User: The target is the T9SS type A sorting domain-containing protein from Aquiflexum lacus.

Target sequence: REITMYRELPPGEILIYPNPGREESNILVQLSGPGKVEIRIFDATGRLVYEEKEKQEGSFVRNLDLRGLSAGMYQVIVNSGNEVMTGRLVKEE

Starting minibinder sequence: DNNSVKMTEKKARQIAAFFKSTSGSKKLAEELLKLLRELIAAQKAKDKKKMEEIFEEVEKLVEKAKKEKPPDGLEEKAYSFILSMLQKVVN

The predicted pose of the binder on its target:
């Protein structure tokens, strides 16, 4: 069978959807290569509301549970060595 | 490089949760989780033929999800992204 080549995202791309999200949202991150990863999400006041650290992670997906969060704007920050990717997540009621 | 990150139960659950959200189908997501667990076992056994067969089943499952709920542009990118990630695990 000839191999179907599925398209990656450009390196350093972060996609967040649905955005605005209600009960959940997805984060997709294309990394340049495997490495240590930190995912942090801050509310509008700068308070940390989500954190995840992985010692060895390549490109990834995460389904986020937003049910415990107030409606509003959130900053998503993904740090992977020398790469820092940011995105805005809006939570609706 | 993504092949250095082995398929694990944690990663399988993360992918399945994403798939449930994107496809809107709990049933198809449960089917995907089962396939990803079989992939974990095939990877441990170093059974590349079985891994390729499982990937083909994942491709079929994604097509079924798209027929049940046609994806928008972001969702289409997301399906392609997941398939690319899993293809690297198999290769």
């Amino acid at each position: 069978r000839e191999i179907t080549m599925y398209r990656e995202l450009p390196p350093g791309e972060i996609l967040i959807y649905p955005n605005p999200g209600r009960e959940e949202s997805n984060i997709l991150v294309q990394l340049s290569g495997p490495g240590k990863v930190e995912i942090r999400i801050f509310d509008a006041t700068g308070r940390l509301v989500y954190e995840e650290k992985e010692k060895q992670e390549g490109s990834f997906v995460r389904n986020l549970d937003l049910r415990g969060l107030s409606a509003g704007m959130y900053q998503v920050i993904v740090n992977s060595g020398n790469e820092v990717m940011t995105g805005r997540l809006v939570k609706e009621e | 490089d993504n092949n250095s990150v082995k398929m694990t139960e944690k990663k399988a659950r993360q992918i399945a949760a994403f798939f449930k959200s994107t496809s809107g189908s709990k049933k198809l997501a449960e089917e995907l989780l089962k396939l990803l667990r079989e992939l974990i076992a095939a990877q441990k056994a170093k059974d590349k033929k079985k891994m390729e067969e499982i990937f083909e089943e994942v491709e079929k499952l994604v097509e079924k999800a798209k027929k049940e709920k046609p994806p928008d542009g972001l969702e289409e990118k997301a399906y392609s992204f997941i398939l690319s990630m899993l293809q690297k695990v198999v290769n």

Model: Every structure here, and every gain, loss or lack of change, is a computational estimate rather than a measurement.

User: What does M85W do to the binder?

Model: M85, on helix 4, rests against the target's S59 and F60. The edit brings a large predicted loss. W85 only grazes the target's E57 and S59, and the binder's K11 loses its salt bridge to E57. A rigid indole probably cannot settle where flexible methionine does.

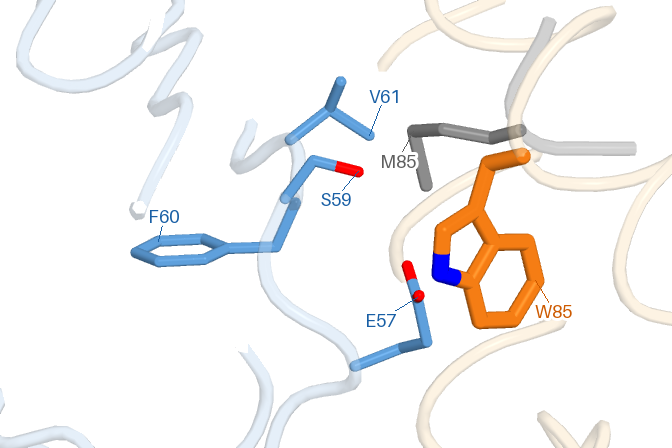
M85W near the target's E57, S59, F60 and V61, with the old side chain gray, the new one orange and target residues blue. Only one of the repeated predictions is pictured each time, with dashes for its possible hydrogen bonds; the text follows the consensus of the predictions, so the two can differ.

User: What about A17L/S21K?

Model: On helix 1, A17 touches the target's N63, while S21 hydrogen-bonds to its E24 and N26. Predicted binding is much weaker, and the model cannot place the variant reliably. Larger side chains may crowd this face, but neither edit can be singled out.

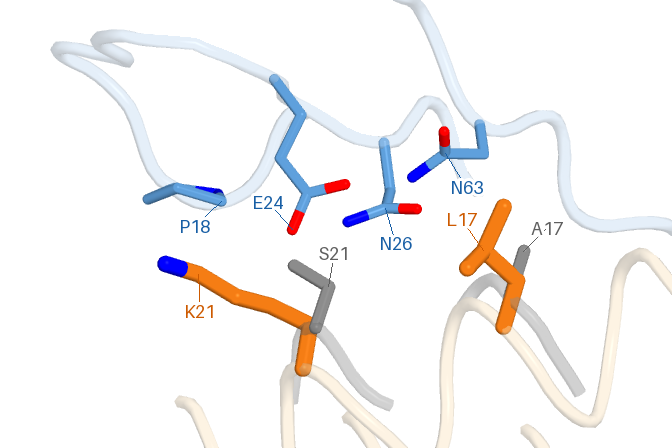
A17L/S21K near the target's P18, E24, N26 and N63.

User: And S21Q on its own?

Model: This replaces the same serine that bonds to the target's E24 and N26. The variant underperforms in silico. Q21 keeps only the N26 bond, and although the binder's E75 gains the target's Y17, its Q14 loses R62 and its K11 loses E57. Glutamine may be too long, nudging helix 1 out of place.

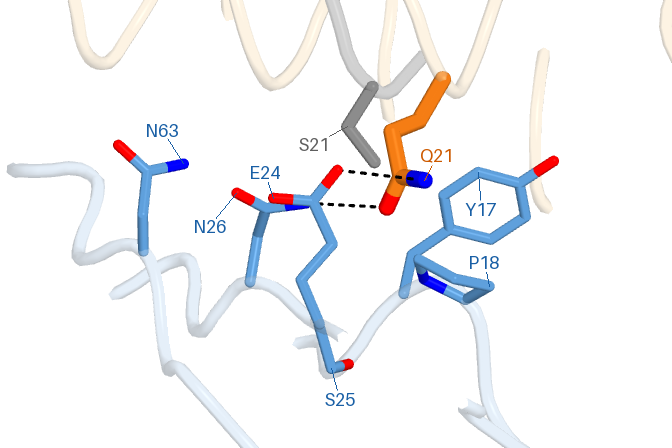
S21Q with the target's Y17, E24 and N26.

User: How does F18L/K77F fare?

Model: F18, on helix 1, lies against the target's Y17, N26, L28 and V61, while K77, on helix 4, just brushes its L15. The variant is a better predicted binder and becomes the parent sequence. L18 keeps all those neighbors except Y17, and F77 spreads across the target's R7, E8, L9 and L15. The ring plausibly covers nonpolar surface that lysine leaves exposed, though the credit cannot be divided between the edits.

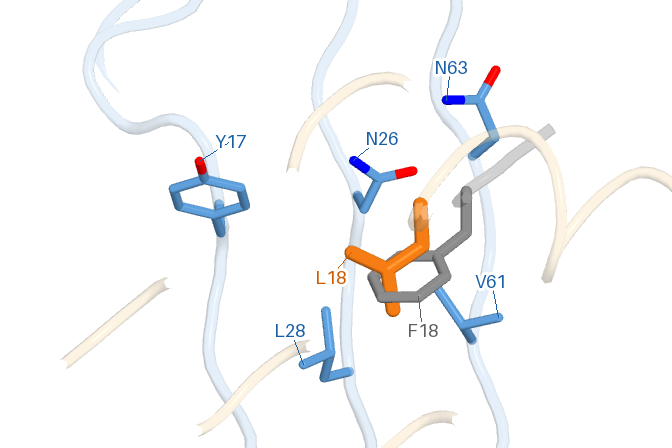
F18L with the target's Y17, N26, L28 and V61.

User: What happens with E52R/F81Y?

Model: The binder's E52, on helix 3, forms a salt bridge with the target's R1, and F81, on helix 4, sits on its L9, L28, S59 and F60. By the model, the variant is far less likely to bind, and its placement is uncertain. Arginine could repel R1, or the tyrosine hydroxyl could be buried without a partner.

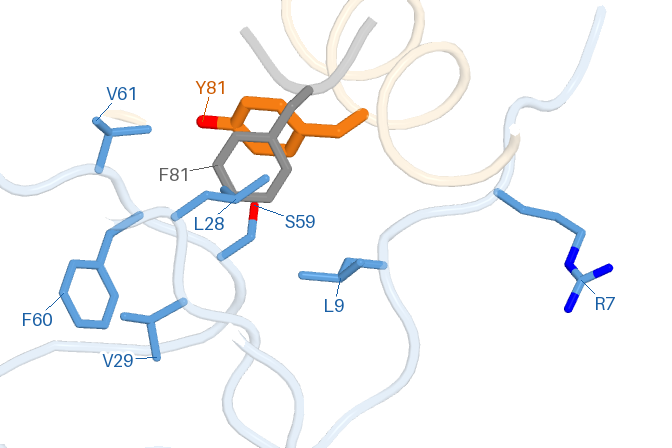
F81Y with the target's L9, L28, S59 and F60.

User: And Q14F/K27E?

Model: Q14, on helix 1, lies along the target's V61, R62 and N63 and hydrogen-bonds to the N63 backbone. K27, on helix 2, has no lasting target contact. The pair gives a predicted loss. F14 touches the same residues but cannot make the hydrogen bond, which may be the cost. E27 stays off the interface, though an indirect effect is possible.

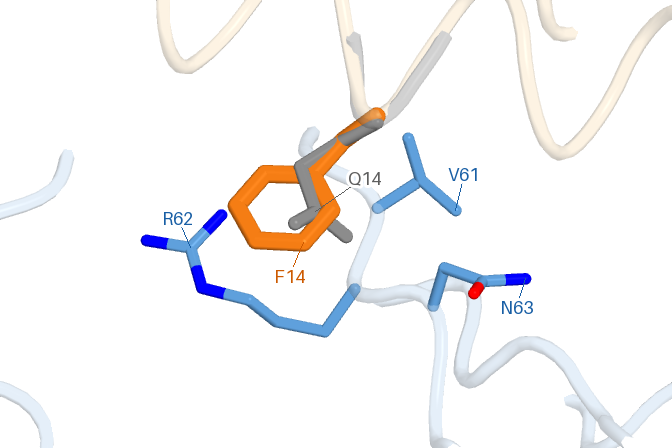
Q14F with the target's V61, R62 and N63.

User: What does E59I/L74F do?

Model: E59, on helix 3, touches and hydrogen-bonds to the target's Y6, and L74, on helix 4, meets its L15 and Y17. The variant underperforms badly in silico, with no dependable bound arrangement. Isoleucine cannot supply the Y6 bond and phenylalanine may be too bulky, but either explanation is tentative.

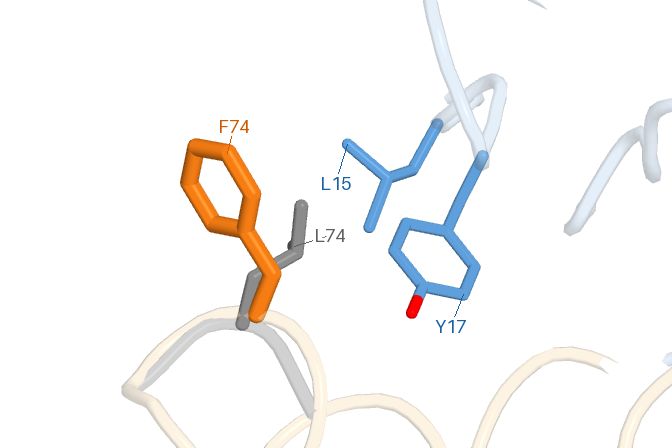
L74F near the target's L15 and Y17, with the variant overlaid on the earlier design's pose.

User: How about T22I?

Model: In the parent sequence, the binder's T22 makes only glancing contact with the target's Y17. Predicted binding is essentially unchanged, so the edit is not kept. I22 does lean on Y17, while the binder's F81 trades the target's F60 for V61. The added contact evidently brings no net benefit.

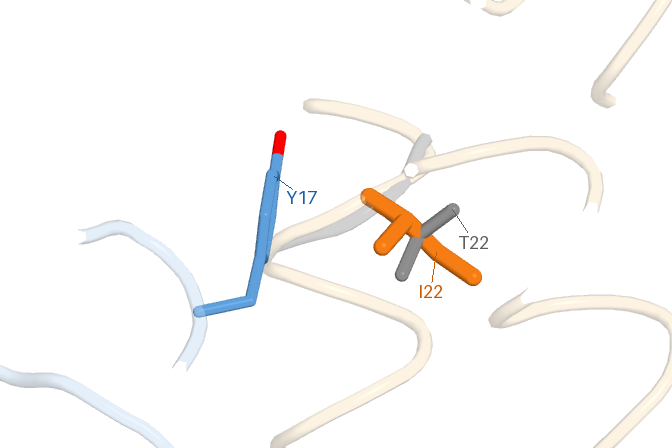
T22I beside the target's Y17.

User: What comes of M85T/Q87W?

Model: On helix 4, M85 covers the target's S59 and F60, while Q87 touches its Y6 and hydrogen-bonds to the T4 backbone. The result is a much poorer predicted binder. T85 hydrogen-bonds to S59, and W87 only skims the target's R1. Both original sets of packing contacts disappear, along with the T4 bond, and one new polar contact probably cannot compensate.

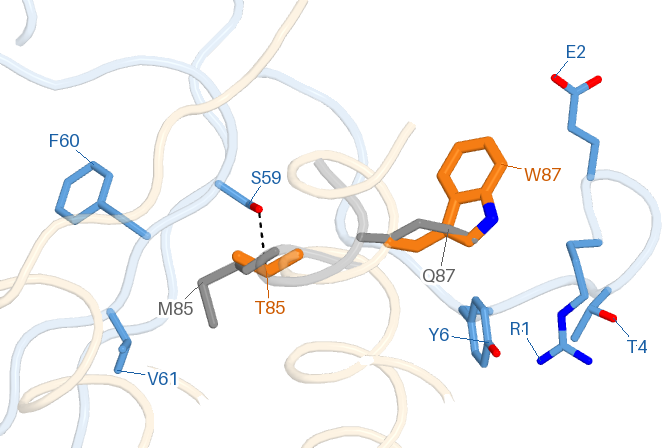
M85T/Q87W near the target's R1, T4, Y6, S59 and F60.

User: And A78L?

Model: A78, on helix 4, has no consistent target contact in the parent sequence. The variant outperforms it in silico and takes its place. L78 reaches the target's Y17, probably filling space that alanine leaves empty beside the ring. That appears to outweigh some lost packing by the binder's L74, E75 and F81.

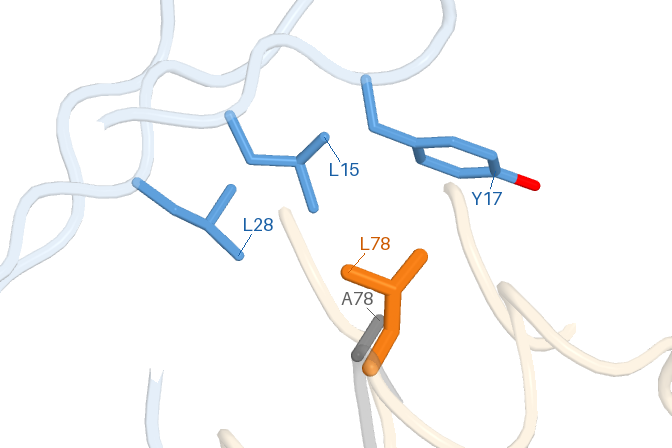
A78L with the target's L15, Y17 and L28.

User: What does Q14N do?

Model: In the current parent sequence, Q14 lies against the target's V61 and R62, without its earlier backbone bond. The edit gives a predicted gain and is carried forward. N14 keeps both neighbors and hydrogen-bonds to the target's N63 backbone. The shorter, less flexible side chain may hold its amide in a better position for that bond.

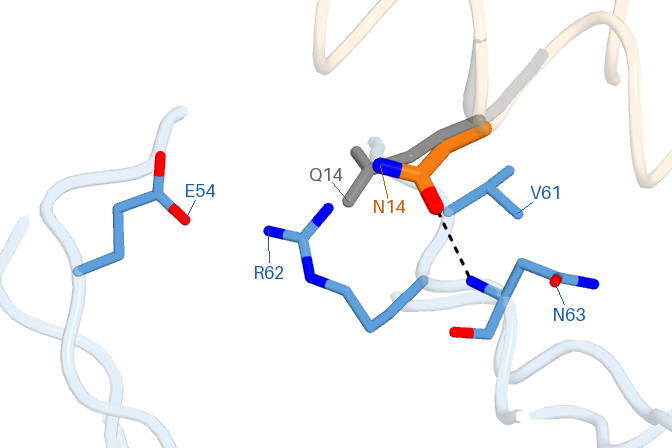
Q14N with the target's V61, R62 and N63.

User: What about N14W/L83V?

Model: N14 has the contacts just described, and L83, on helix 4, rests on the target's Y6. Predicted binding drops sharply. W14 touches V61, R62 and N63 without the backbone bond, V83 no longer reaches Y6, and the binder's K10 loses its salt bridges to the target's E52 and E54. Tryptophan may displace K10, but the shortened side chain at 83 could contribute too.

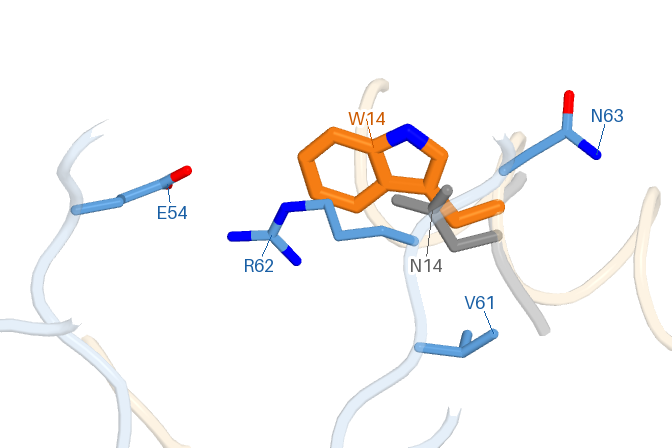
N14W with the target's E54, V61, R62 and N63.

User: How does M85L fare?

Model: The binder's M85 now spans the target's S59, F60 and V61. The variant performs about as well in silico, and methionine stays. L85 touches only S59, while the binder's S84 switches its hydrogen bond from the target's E8 to the R7 backbone. Given the tryptophan result, a medium aliphatic side chain seems to fit here even with less contact.

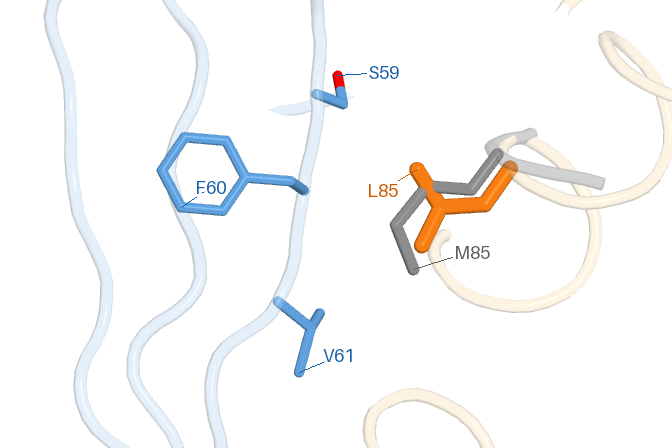
M85L with the target's S59, F60 and V61.

User: And A17E?

Model: The binder's A17 sits against the target's N63. By the model, this variant is less likely to bind. E17 still touches N63, but it brings a negative charge close to the target's E24, and repulsion is the likely cause.

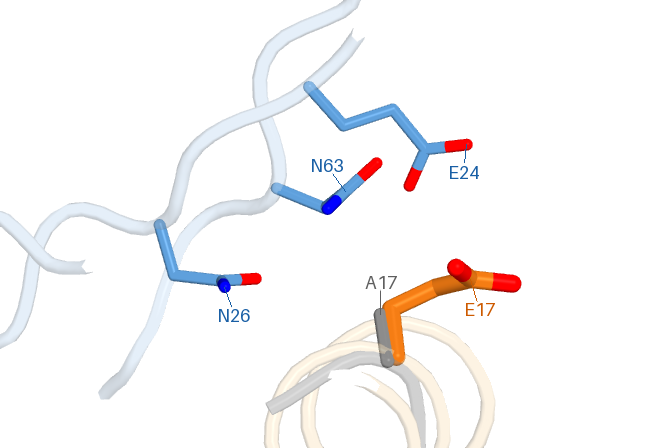
A17E with the target's E24, N26 and N63.

User: What happens with S84A?

Model: S84, on helix 4, touches the target's Y6 and hydrogen-bonds to its E8. There is no clear predicted gain or loss, so the parent sequence stands. A84 nestles against both residues, although the binder's Q87 loses its bond to the target's T4 backbone. The serine hydroxyl appears dispensable.

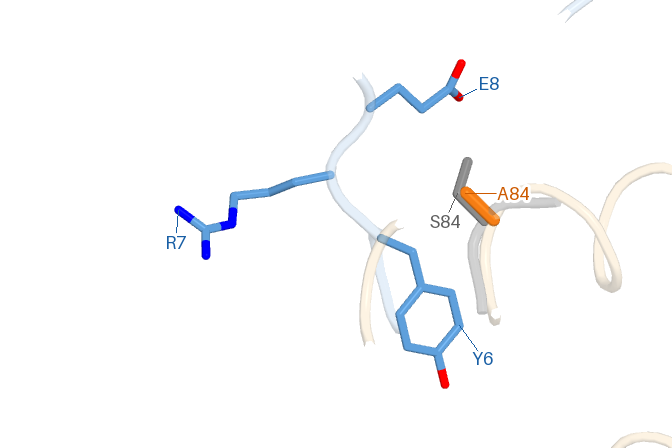
S84A with the target's Y6, R7 and E8.

User: How about S21N?

Model: The binder's S21 currently touches the target's Y17 and hydrogen-bonds to its N26. Predicted binding holds level, and serine is retained. N21 keeps those contacts and adds the target's P18 and a bond to E24, while the binder's E75 loses its bond to Y17. These changes may cancel, and asparagine seems short enough to fit where glutamine does not.

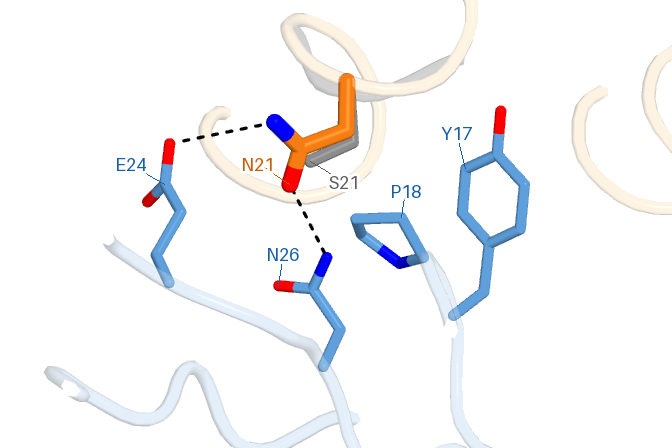
S21N with the target's Y17, P18, E24 and N26.

User: What does K11H/T22W do?

Model: On helix 1, K11 hydrogen-bonds to the target's Q56, and T22 lightly touches its Y17. The pair causes a large predicted loss. H11 lies against the target's F60 instead, and W22 contacts Y17, while the binder's K20 loses its salt bridge to E24 and S21 leaves Y17. Tryptophan may crowd a spot that tolerates isoleucine, or the lost lysine may matter.

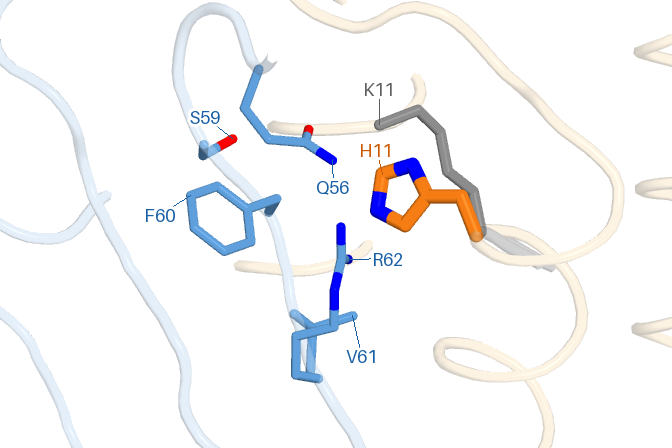
K11H with the target's Q56, F60 and R62.

User: Which design is best overall?

Model: The one carrying Q14N/F18L/K77F/A78L, which is a far better predicted binder than the start and has a confidently modelled interface.

Final sequence: DNNSVKMTEKKARNIAALFKSTSGSKKLAEELLKLLRELIAAQKAKDKKKMEEIFEEVEKLVEKAKKEKPPDGLEEFLYSFILSMLQKVVN

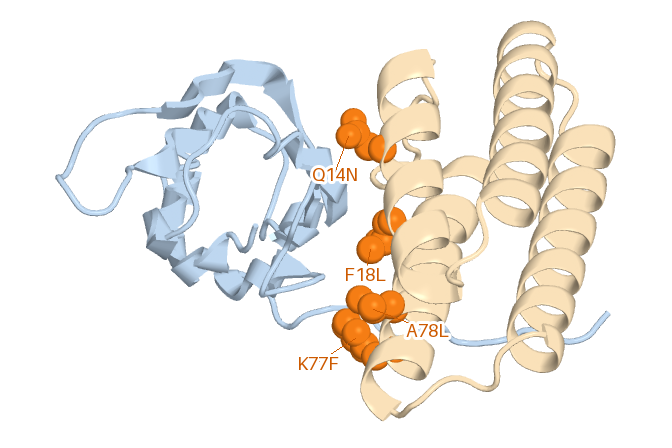
The final complex, with the target pale blue, the binder pale orange and side chains that differ from the start as orange spheres.

User: What does this target want from a binder?

Model: The predictions favor a nonpolar center built from binder helices 1 and 4. L18 and F81 cover the target's surface around L28, F77 extends over R7, E8, L9 and L15, and L74 and L78 meet Y17. Leucine is favored over alanine at 78, while the support for L18 and F77 applies to them as a pair. Position 85 suits methionine or leucine beside the target's S59.

Around that center, the predictions favor compact side chains on the binder: asparagine at 14 for the target's N63 backbone, alanine at 17, serine or asparagine at 21 for N26, and serine or alanine at 84. The best design also surrounds the target's Y6 with F55, E59, L83 and Q87, and pairs K10, K20 and K88 with acidic target residues, though none of these positions is tested alone.

The predictions argue against a negative charge at binder position 17, glutamine at 21 and tryptophan at 85. Aromatic replacements at 14, 22, 74, 81 and 87 also appear in poorer predicted binders, but always alongside another edit, so those warnings are less certain. Added contact alone is not enough, and the model seems to favor filling gaps while preserving the surrounding hydrogen bonds and salt bridges.